Side-chain changes in a minibinder against a response regulator

The starting design is an 89-residue minibinder, modelled with its first strand running between two strands of its target, a response regulator from Bacteroidota. All structures here are computed, and every statement about binding is a prediction drawn from a modelled interface rather than a measurement.

Target sequence: MVEDNKINMMLAKTLLKKIIPHVIILEAENGIVGVEKYIQNTPDLILLDIQMPLMNGYEVTLEIRKINQNIPIIALTAGTIKGEKEKCLEVGMDDYISKPIDKDFFEKTIFKWLNQINKR

Starting design: SLHNMKYRIIVAYDADSGLSDRDMRRIRRAARRYLRENEGLDVEDEDDEDDDEEFDAEDLAFLATPAAQQQVRQKAMFLAAKLEVAAAQ

Folding the sequences together gives this model.
């Protein structure tokens, strides 16, 4: 079970590097580190697993939205929990990507949100 | 033009715990129950439907392990601290 999360995240990182060859990927091993990295850096986009120990993806989003309403936050969701996608949007995430990750959908979603940053 | 941009992207996920999504839901539910029953703290939850589900035998077996209990205590401490900060405003 834990291998599926690692495989999806390895794929996500590989795809990000393909899309954005000079990308700086700031990895966080849980939600608390995710918030710390946000505070310590100037990230352009946050890709966020919902289920994480200590601070889950919903809690991370709520914390970040207290400071920044505009940064794209995209959830990685298993899609098997009732109401999870609706909850992601309710807490302030901008979009979601279902696991297992589909390459074309992932790339389209990342392009969508990064292009909006550039047009502002 | 994305090929020429230097974006900084946070990727946050559970890299180390070995916990499944179901395990993490079990821990969250247990931590919230602990706070309600032992501290009188009713922590708001984004997934309120989880509180209506009973712990089944597999849930209880998982939660009985020392590793799970440590995670429950850590989550409970985090939730209590978050509530304290909100109340201090």
């Amino acid at each position: 079970m834990v291998e599926d999360n690692k495989i999806n995240m390895m794929l996500a990182k590989t795809l990000l590097k393909k899309i954005i060859p000079h990308v700086i990927i700031l990895e966080a091993e849980n939600g608390i580190v995710g918030v710390e990295k946000y505070i310590q850096n100037t990230p352009d986009l946050i890709l966020l697993d919902i289920q994480m120990p200590l601070m889950n993806g919903y809690e991370v989003t709520l914390e970040i939205r207290k400071i920044n309403q505009n940064i794209p936050i995209i959830a990685l969701t298993a899609g098997t929990i009732k109401g999870e996608k609706e909850k992601c949007l309710e807490v302030g995430m901008d979009d979601y990507i279902s696991k297992p990750i589909d390459k074309d959908f992932f790339e389209k979603t990342i392009f969508k949100w990064l292009n909006q940053i550039n047009k502002r | 033009s994305l090929h020429n941009m230097k974006y900084r992207i946070i990727v946050a996920y559970d890299a180390d715990s070995g916990l499944s999504d179901r395990d993490m839901r079990r821990i969250r539910r247990a931590a919230r129950r602990y706070l309600r029953e032992n501290e009188g703290l009713d922590v708001e939850d984004e997934d309120d439907e989880d509180d209506d589900e009973e712990f089944d035998a597999e849930d209880l077996a998982f939660l009985a392990t020392p590793a799970a209990q440590q995670q429950v205590r850590q989550k409970a401490m985090f939730l209590a601290a978050k509530l304290e900060v909100a109340a201090a405003q």

The binder's strand, Arg8 to Tyr13, forms backbone hydrogen bonds with target Ile24, Leu26 and Ala28 on one side and Asp44, Leu45, Leu47 and Asp49 on the other. The preceding loop rests against target Ile20, Pro21, Phe111 and Leu114, while the binder's first and fourth helices touch the target mainly between Gln51 and Glu59. Each mutant is made from the running best, initially this design.

With Y7F, the binder's predicted hold on the target is essentially unchanged. Phenylalanine keeps this loop position against target Ile20, Asp44 and Leu114, but lacks the hydroxyl that bonded to Asn118, suggesting that the bond is dispensable. The pose shifts, and the mutation is not retained.

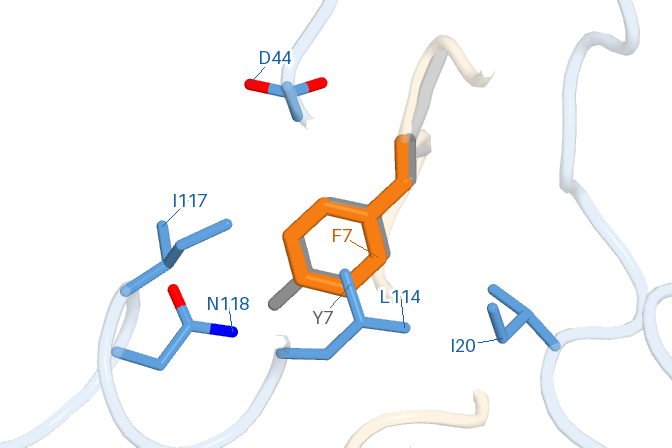
Y7F, with the old side chain in gray, the new in orange, and target Ile20, Asp44, Leu114 and Asn118 in blue. Each close-up shows one of several predicted models, with close polar atoms joined by dashes; some don't hold up in repeat predictions, and the text doesn't count them.

Swap in A12V+D14F and the design is expected to bind more weakly. Binder Ala12, in the strand, lay against target Met52, and the loop residue Asp14 against target Pro53. The mutant cannot be placed reliably, so crowding by the larger side chains is only a possible explanation.

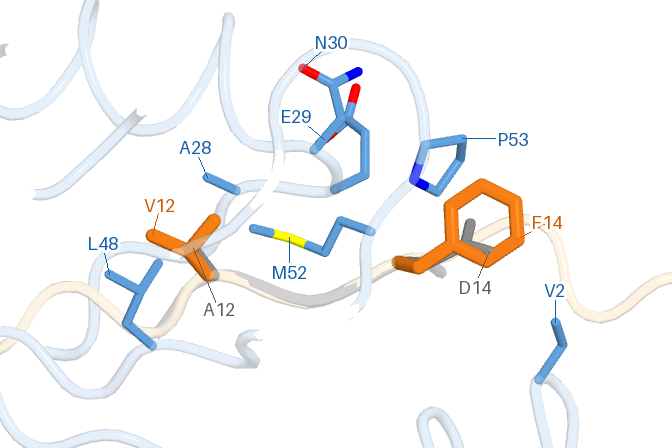
A12V+D14F among target Ala28, Glu29, Leu48, Met52 and Pro53.

The computed effect of L2K+Q74A on binding is neutral. Lysine gives up the hydrophobic contact of binder Leu2 with target Phe111 and Leu114, while position 74, in the fourth helix, only grazes the target before and after. The binder shifts and gains contacts with target Asp4 and Ile7, which may offset the loss.

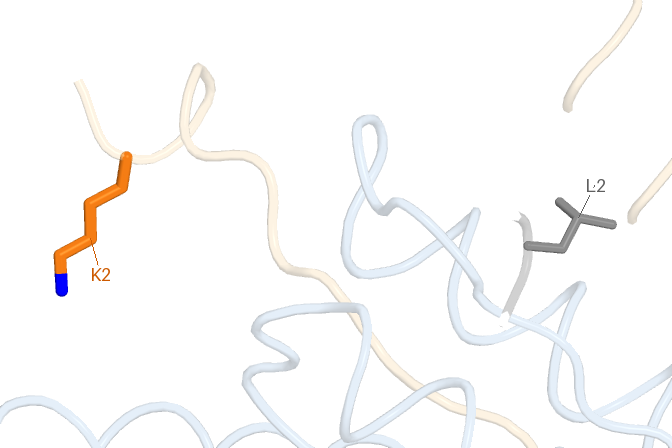
L2K, with the old binder laid onto the new pose and no target residue near enough to draw.

The mutant I10M+R28L has about the same predicted affinity as the running best. Methionine preserves the strand's backbone bonds and fills much the same site, among target Leu26, Lys37, Pro43 and Ile46, exchanging Tyr38 for Gly34. In the binder's first helix, Arg28 only brushed target Asn56, so leucine probably has little to lose.

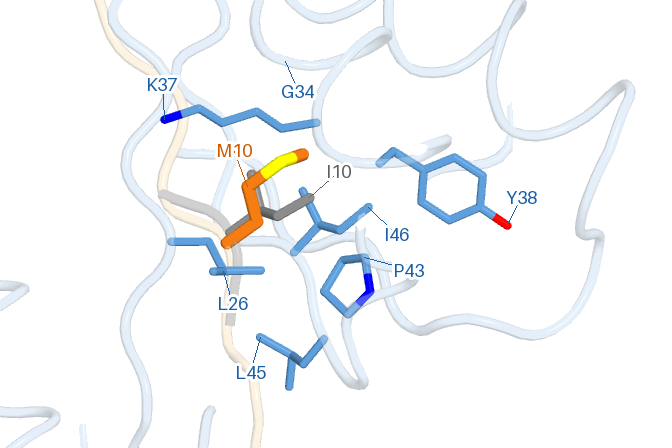
I10M beside target Leu26, Gly34, Lys37, Tyr38, Pro43 and Ile46.

Binding after R8I+R25L is predicted to be reduced. The strand residue Arg8 lay along target Ile24 and hydrogen-bonded to Asn41, while Arg25, in the binder's first helix, touched target Ile81. An isoleucine side chain cannot form hydrogen bonds, which may matter, but the mutant has no dependable pose and neither mutation is tested alone.

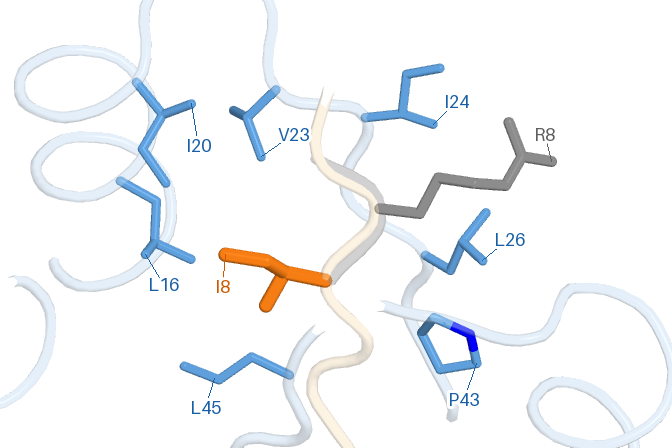
R8I near target Val23, Ile24, Leu26, Pro43 and Leu45.

With I10T+D21K, the modelled hold loosens, and no trustworthy pose emerges. Threonine puts a small polar group in the largely hydrophobic site that accepted isoleucine and methionine, a plausible penalty. The charge reversal at binder Asp21, which touched target Gln51 from the first helix, could also contribute.

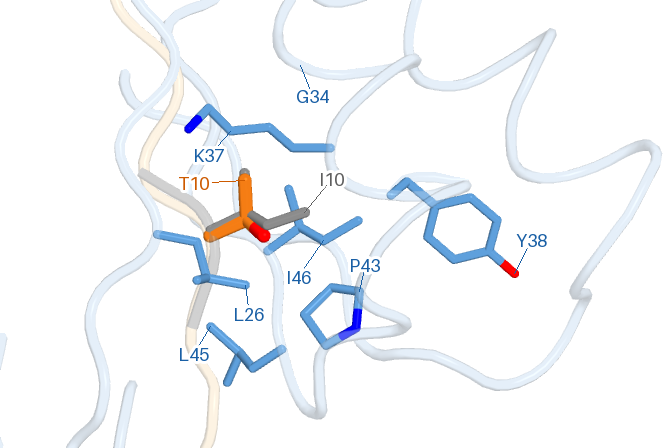
I10T with target Leu26, Tyr38, Pro43 and Ile46.

Introducing I10V+A12F yields a weaker predicted binder. Valine shortens the strand side chain that reached target Leu26, Tyr38 and Ile46, and phenylalanine adds a ring where a methyl group met target Met52. The new contacts are too uncertain to read, but both mutants that enlarge binder Ala12 fare worse, consistent with limited room there.

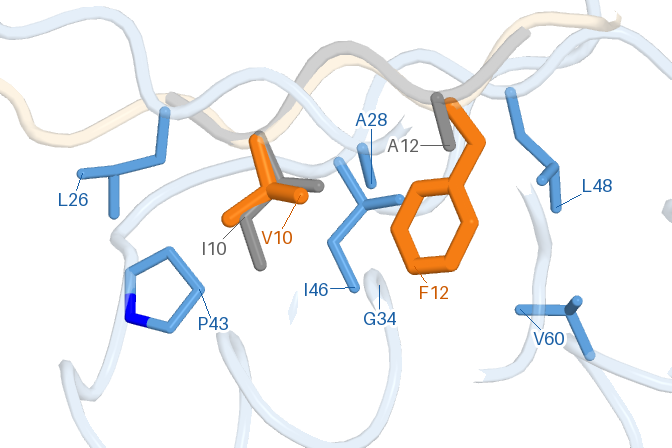
I10V+A12F amid target Leu26, Ala28, Ile46, Leu48 and Val60.

The effect of R25K+L79M is predicted to be neutral. Binder position 25 loses its contact with target Ile81, and position 79, in the fourth helix, its glancing approach to target Glu59. The pose also shifts, parting the first helix from target Gln51 and Met52, so these contacts appear to contribute little.

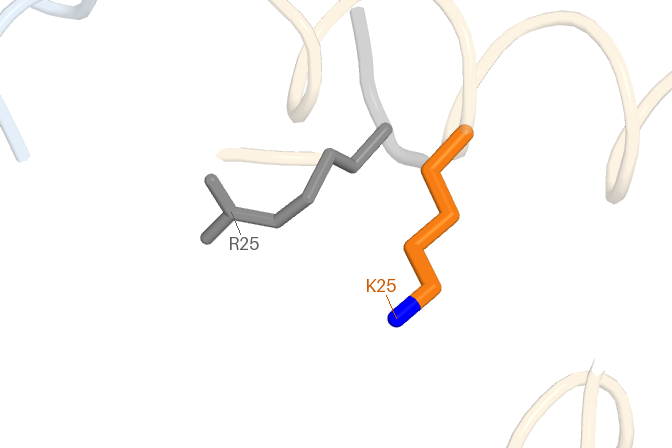
R25K, with the old binder superposed on the new pose and no target residue within drawing range.

The mutant R28M matches the running best in computed affinity. Methionine finds no lasting partner where arginine skimmed target Asn56, and the pose shifts again. Together with the earlier leucine, this suggests that the interface does not need a charge here.

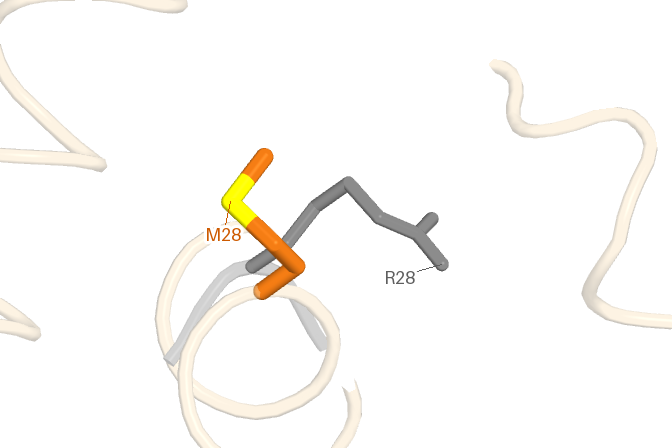
R28M, with the old binder overlaid on the new pose and no target residue close enough to show.

Predicted binding after L19F+R25H is about the same. Neither leucine nor phenylalanine at binder loop position 19 engages the target consistently, so the ring apparently has nothing to cover. Histidine at binder position 25 gives up target Ile81, as lysine did, without evident cost.

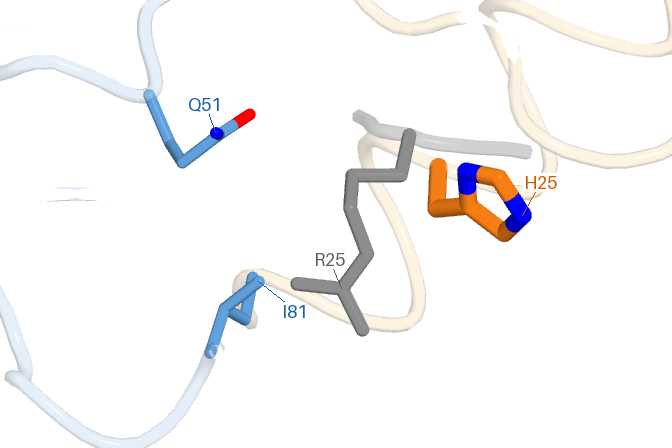
R25H with target Gln51 and Ile81.

With E46D, the expected hold on the target stays level. Glu46, in a binder loop, lay against target Tyr58 and Lys87, with a backbone hydrogen bond to the latter. The shorter aspartate scarcely reaches Lys87, which suggests that this patch is peripheral. The starting design remains the running best.

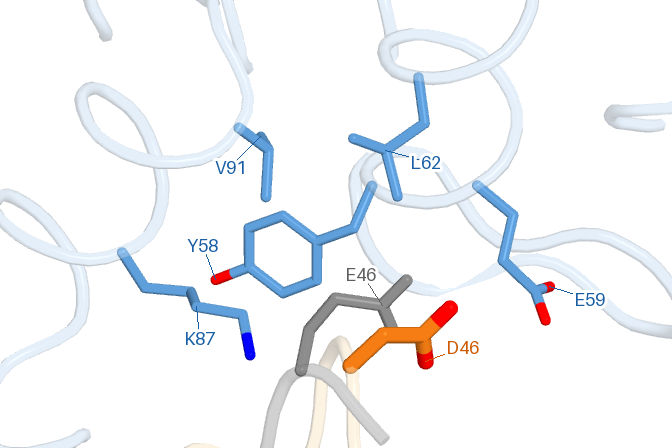
E46D near target Tyr58, Glu59 and Lys87.

Swap in A81V and the design becomes a stronger predicted binder. Ala81, in the binder's fourth helix, had no stable contact, whereas valine nestles against Thr14, Leu15 and Lys18 of a target helix. The pose shifts: binder Asp14 gains a backbone hydrogen bond to target Asn5, and binder Ile27 and Gln70 reach target Ile7 and Pro100, respectively, while contacts with target Glu29 and Gln51 are lost. The added hydrophobic bulk probably helps the two helices settle together. A81V is carried forward.

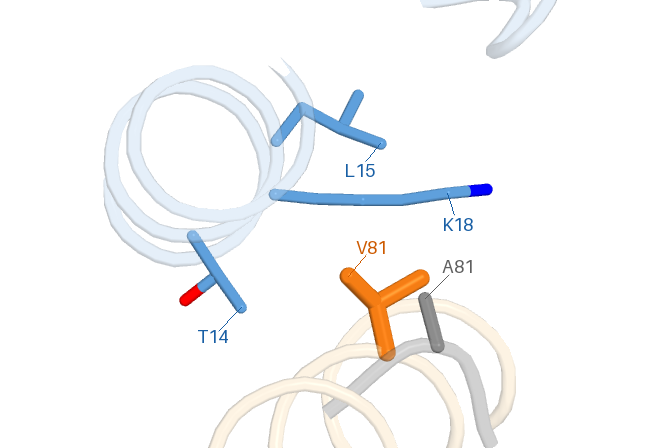
A81V beside target Thr14, Leu15 and Lys18, with the old binder laid onto the new pose.

The computed effect of V11F+K75Y is strongly favorable. In the strand, Val11 touched target Ile25; phenylalanine keeps the backbone bonds and reaches target Met9, Ala12, Lys13, Leu47 and Leu76. In the fourth helix, Lys75 only grazed target Ile7 and Met10 in the shifted pose, and tyrosine now lies against both. Each ring plausibly buries more hydrophobic surface, although their contributions cannot be separated. Both join A81V in the running best.

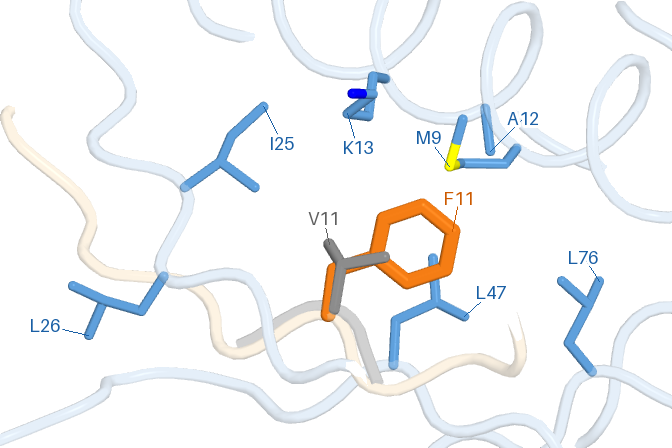
V11F among target Met9, Ala12, Lys13, Ile25, Leu47 and Leu76.

The mutant Q71H shows no clear change in predicted affinity. Histidine, in the fourth helix, keeps glutamine's contact with target Ile7 and adds Val2, Glu3 and Asp4. These lie at the target's amino terminus, where contacts may be too exposed or mobile to count for much. Gln71 stays in the binder.

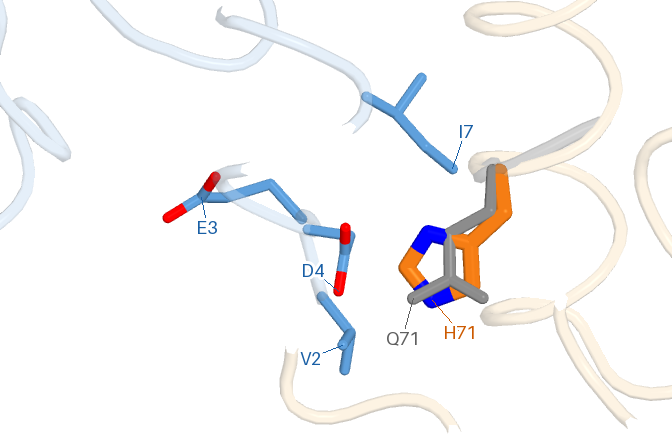
Q71H with target Val2, Glu3, Asp4 and Ile7.

Modelled binding after I9F+M77V is much as before. Phenylalanine retains the strand's contacts with target Leu16, Val23 and Leu45 and extends to Ile20, Ile110 and Leu114. Valine, in the fourth helix, meets target Leu11 and Lys103 as methionine did. The contacts do not explain why the wider reach brings no gain, and neither mutation is kept.

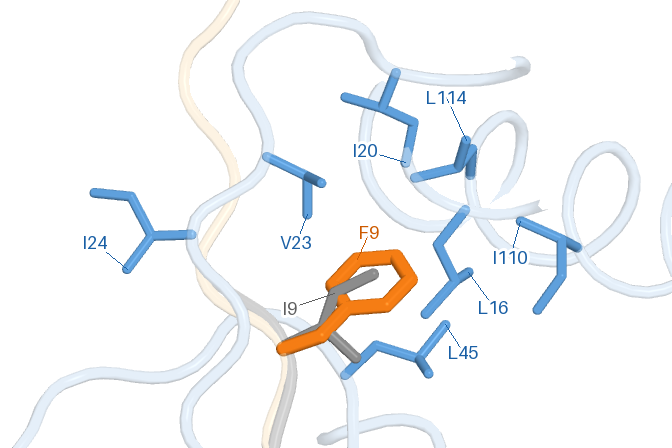
I9F among target Leu16, Ile20, Val23, Leu45, Ile110 and Leu114.

With L19R+F78D, the predicted hold loosens greatly. Binder loop position 19 touches target Asp4 with either side chain. In the fourth helix, Phe78 covered target Met10, Leu11 and Thr14; aspartate keeps these neighbours and even hydrogen-bonds to Thr14. Burying a carboxylate against hydrophobic residues probably costs much more than that bond returns, though the arginine may share responsibility.

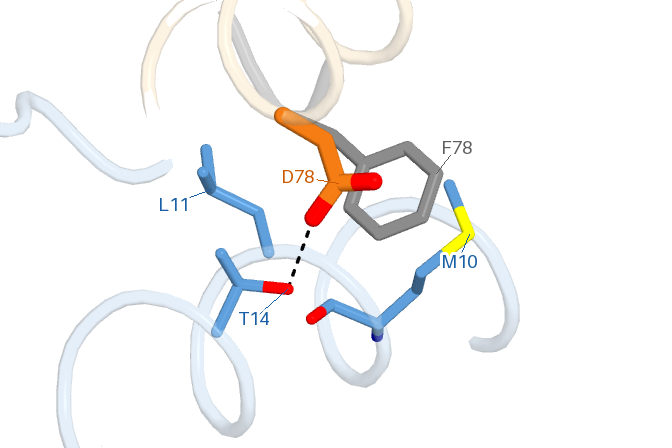
F78D against target Met10, Leu11 and Thr14.

Substitute L2I and the design is expected to bind just like the running best. Isoleucine meets target Phe111 and Leu114 from the binder's opening loop as leucine did, so this patch seems indifferent to where the side chain branches. Leucine is retained.

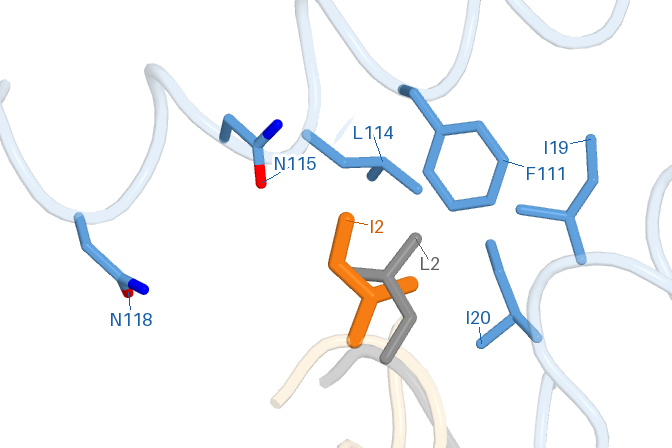
L2I near target Ile19, Ile20, Phe111 and Leu114.

The predicted effect of D14Y+Y75H is strongly unfavorable. Tyrosine at binder loop position 14 keeps the backbone bond to target Asn5 and the contact with Pro53, and adds Met52. The smaller, more polar histidine at binder position 75 hardly reaches target Ile7 and Met10. That lost cover is the more visible explanation, and it fits the earlier gain when tyrosine replaced lysine, but neither mutant isolates this position.

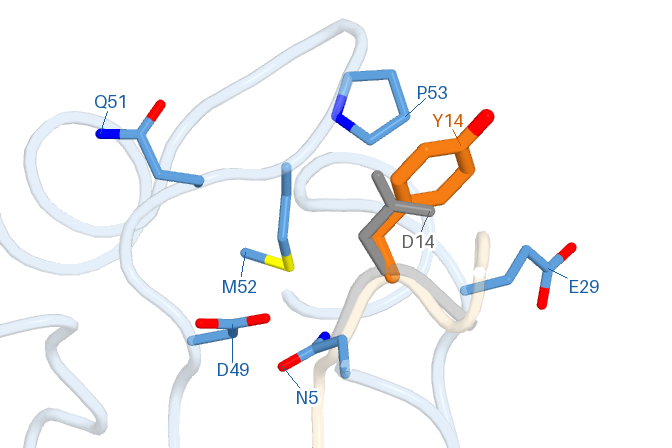
D14Y with target Asn5, Asp49, Met52 and Pro53.

The mutant M5Q+Y7L is on a par with the running best in computed affinity. In the binder's opening loop, Leu7 keeps target Ile20 and Asp44 and the backbone bond to Ile24, but loses Leu114 and the hydrogen bond to Asn118. Binder Gln5, replacing a methionine that made only fleeting contact, now bonds to target Asn118 and may compensate. Neither mutation is adopted.

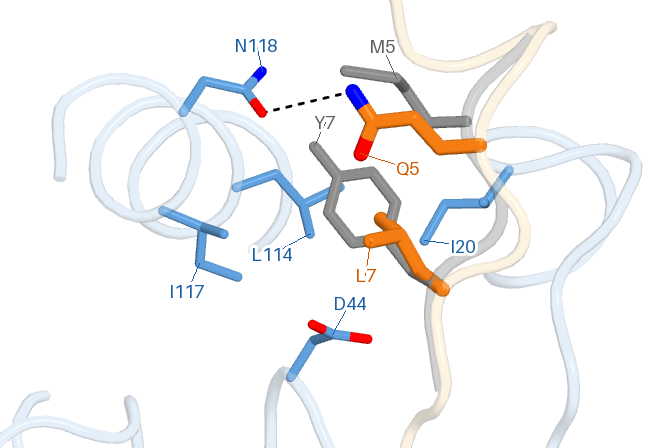
M5Q+Y7L beside target Ile20, Asp44, Leu114 and Asn118.

The best design overall is V11F+K75Y+A81V, which has a confidently modelled interface and is predicted to bind far better than the starting design.

Final design: SLHNMKYRIIFAYDADSGLSDRDMRRIRRAARRYLRENEGLDVEDEDDEDDDEEFDAEDLAFLATPAAQQQVRQYAMFLAVKLEVAAAQ

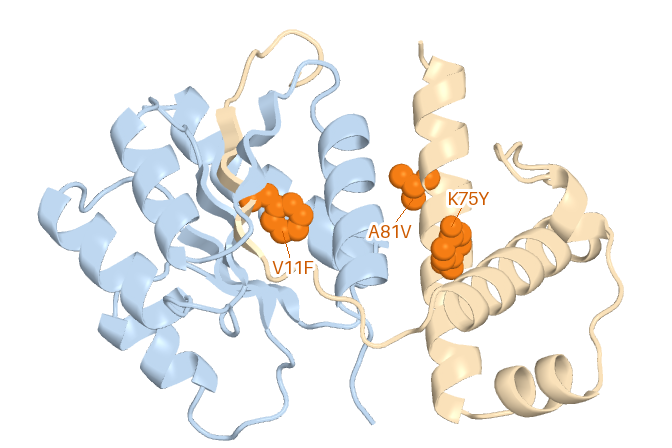
The final complex, with the target in pale blue, the binder in pale orange and the side chains that differ from the start as orange spheres.

Against this target, the predictions favor a binder whose strand pairs with both neighbouring target strands and whose fourth helix covers the target helix from Ile7 to Lys18. On the binder's strand they favor hydrophobic side chains of suitable size: isoleucine or phenylalanine at 9, isoleucine or methionine at 10, phenylalanine at 11 and a small alanine at 12, with Arg8 retained. On its fourth helix they favor tyrosine at 75, phenylalanine at 78 and valine at 81. Of these preferences, only the valine is established by a single mutation; the others are inferred from pairs.

The same paired evidence argues against a polar residue at binder position 10, added bulk at 12, an aromatic ring at 14, histidine at 75 and a negative charge at 78. Binder positions 2, 7, 28, 46, 71 and 77 tolerate the replacements tried but yield no predicted gain. Extra contacts alone are not enough: the predictions favor nonpolar cover for the target helix bearing Ile7, Met10, Leu11 and Leu15, with the strand pairing left intact.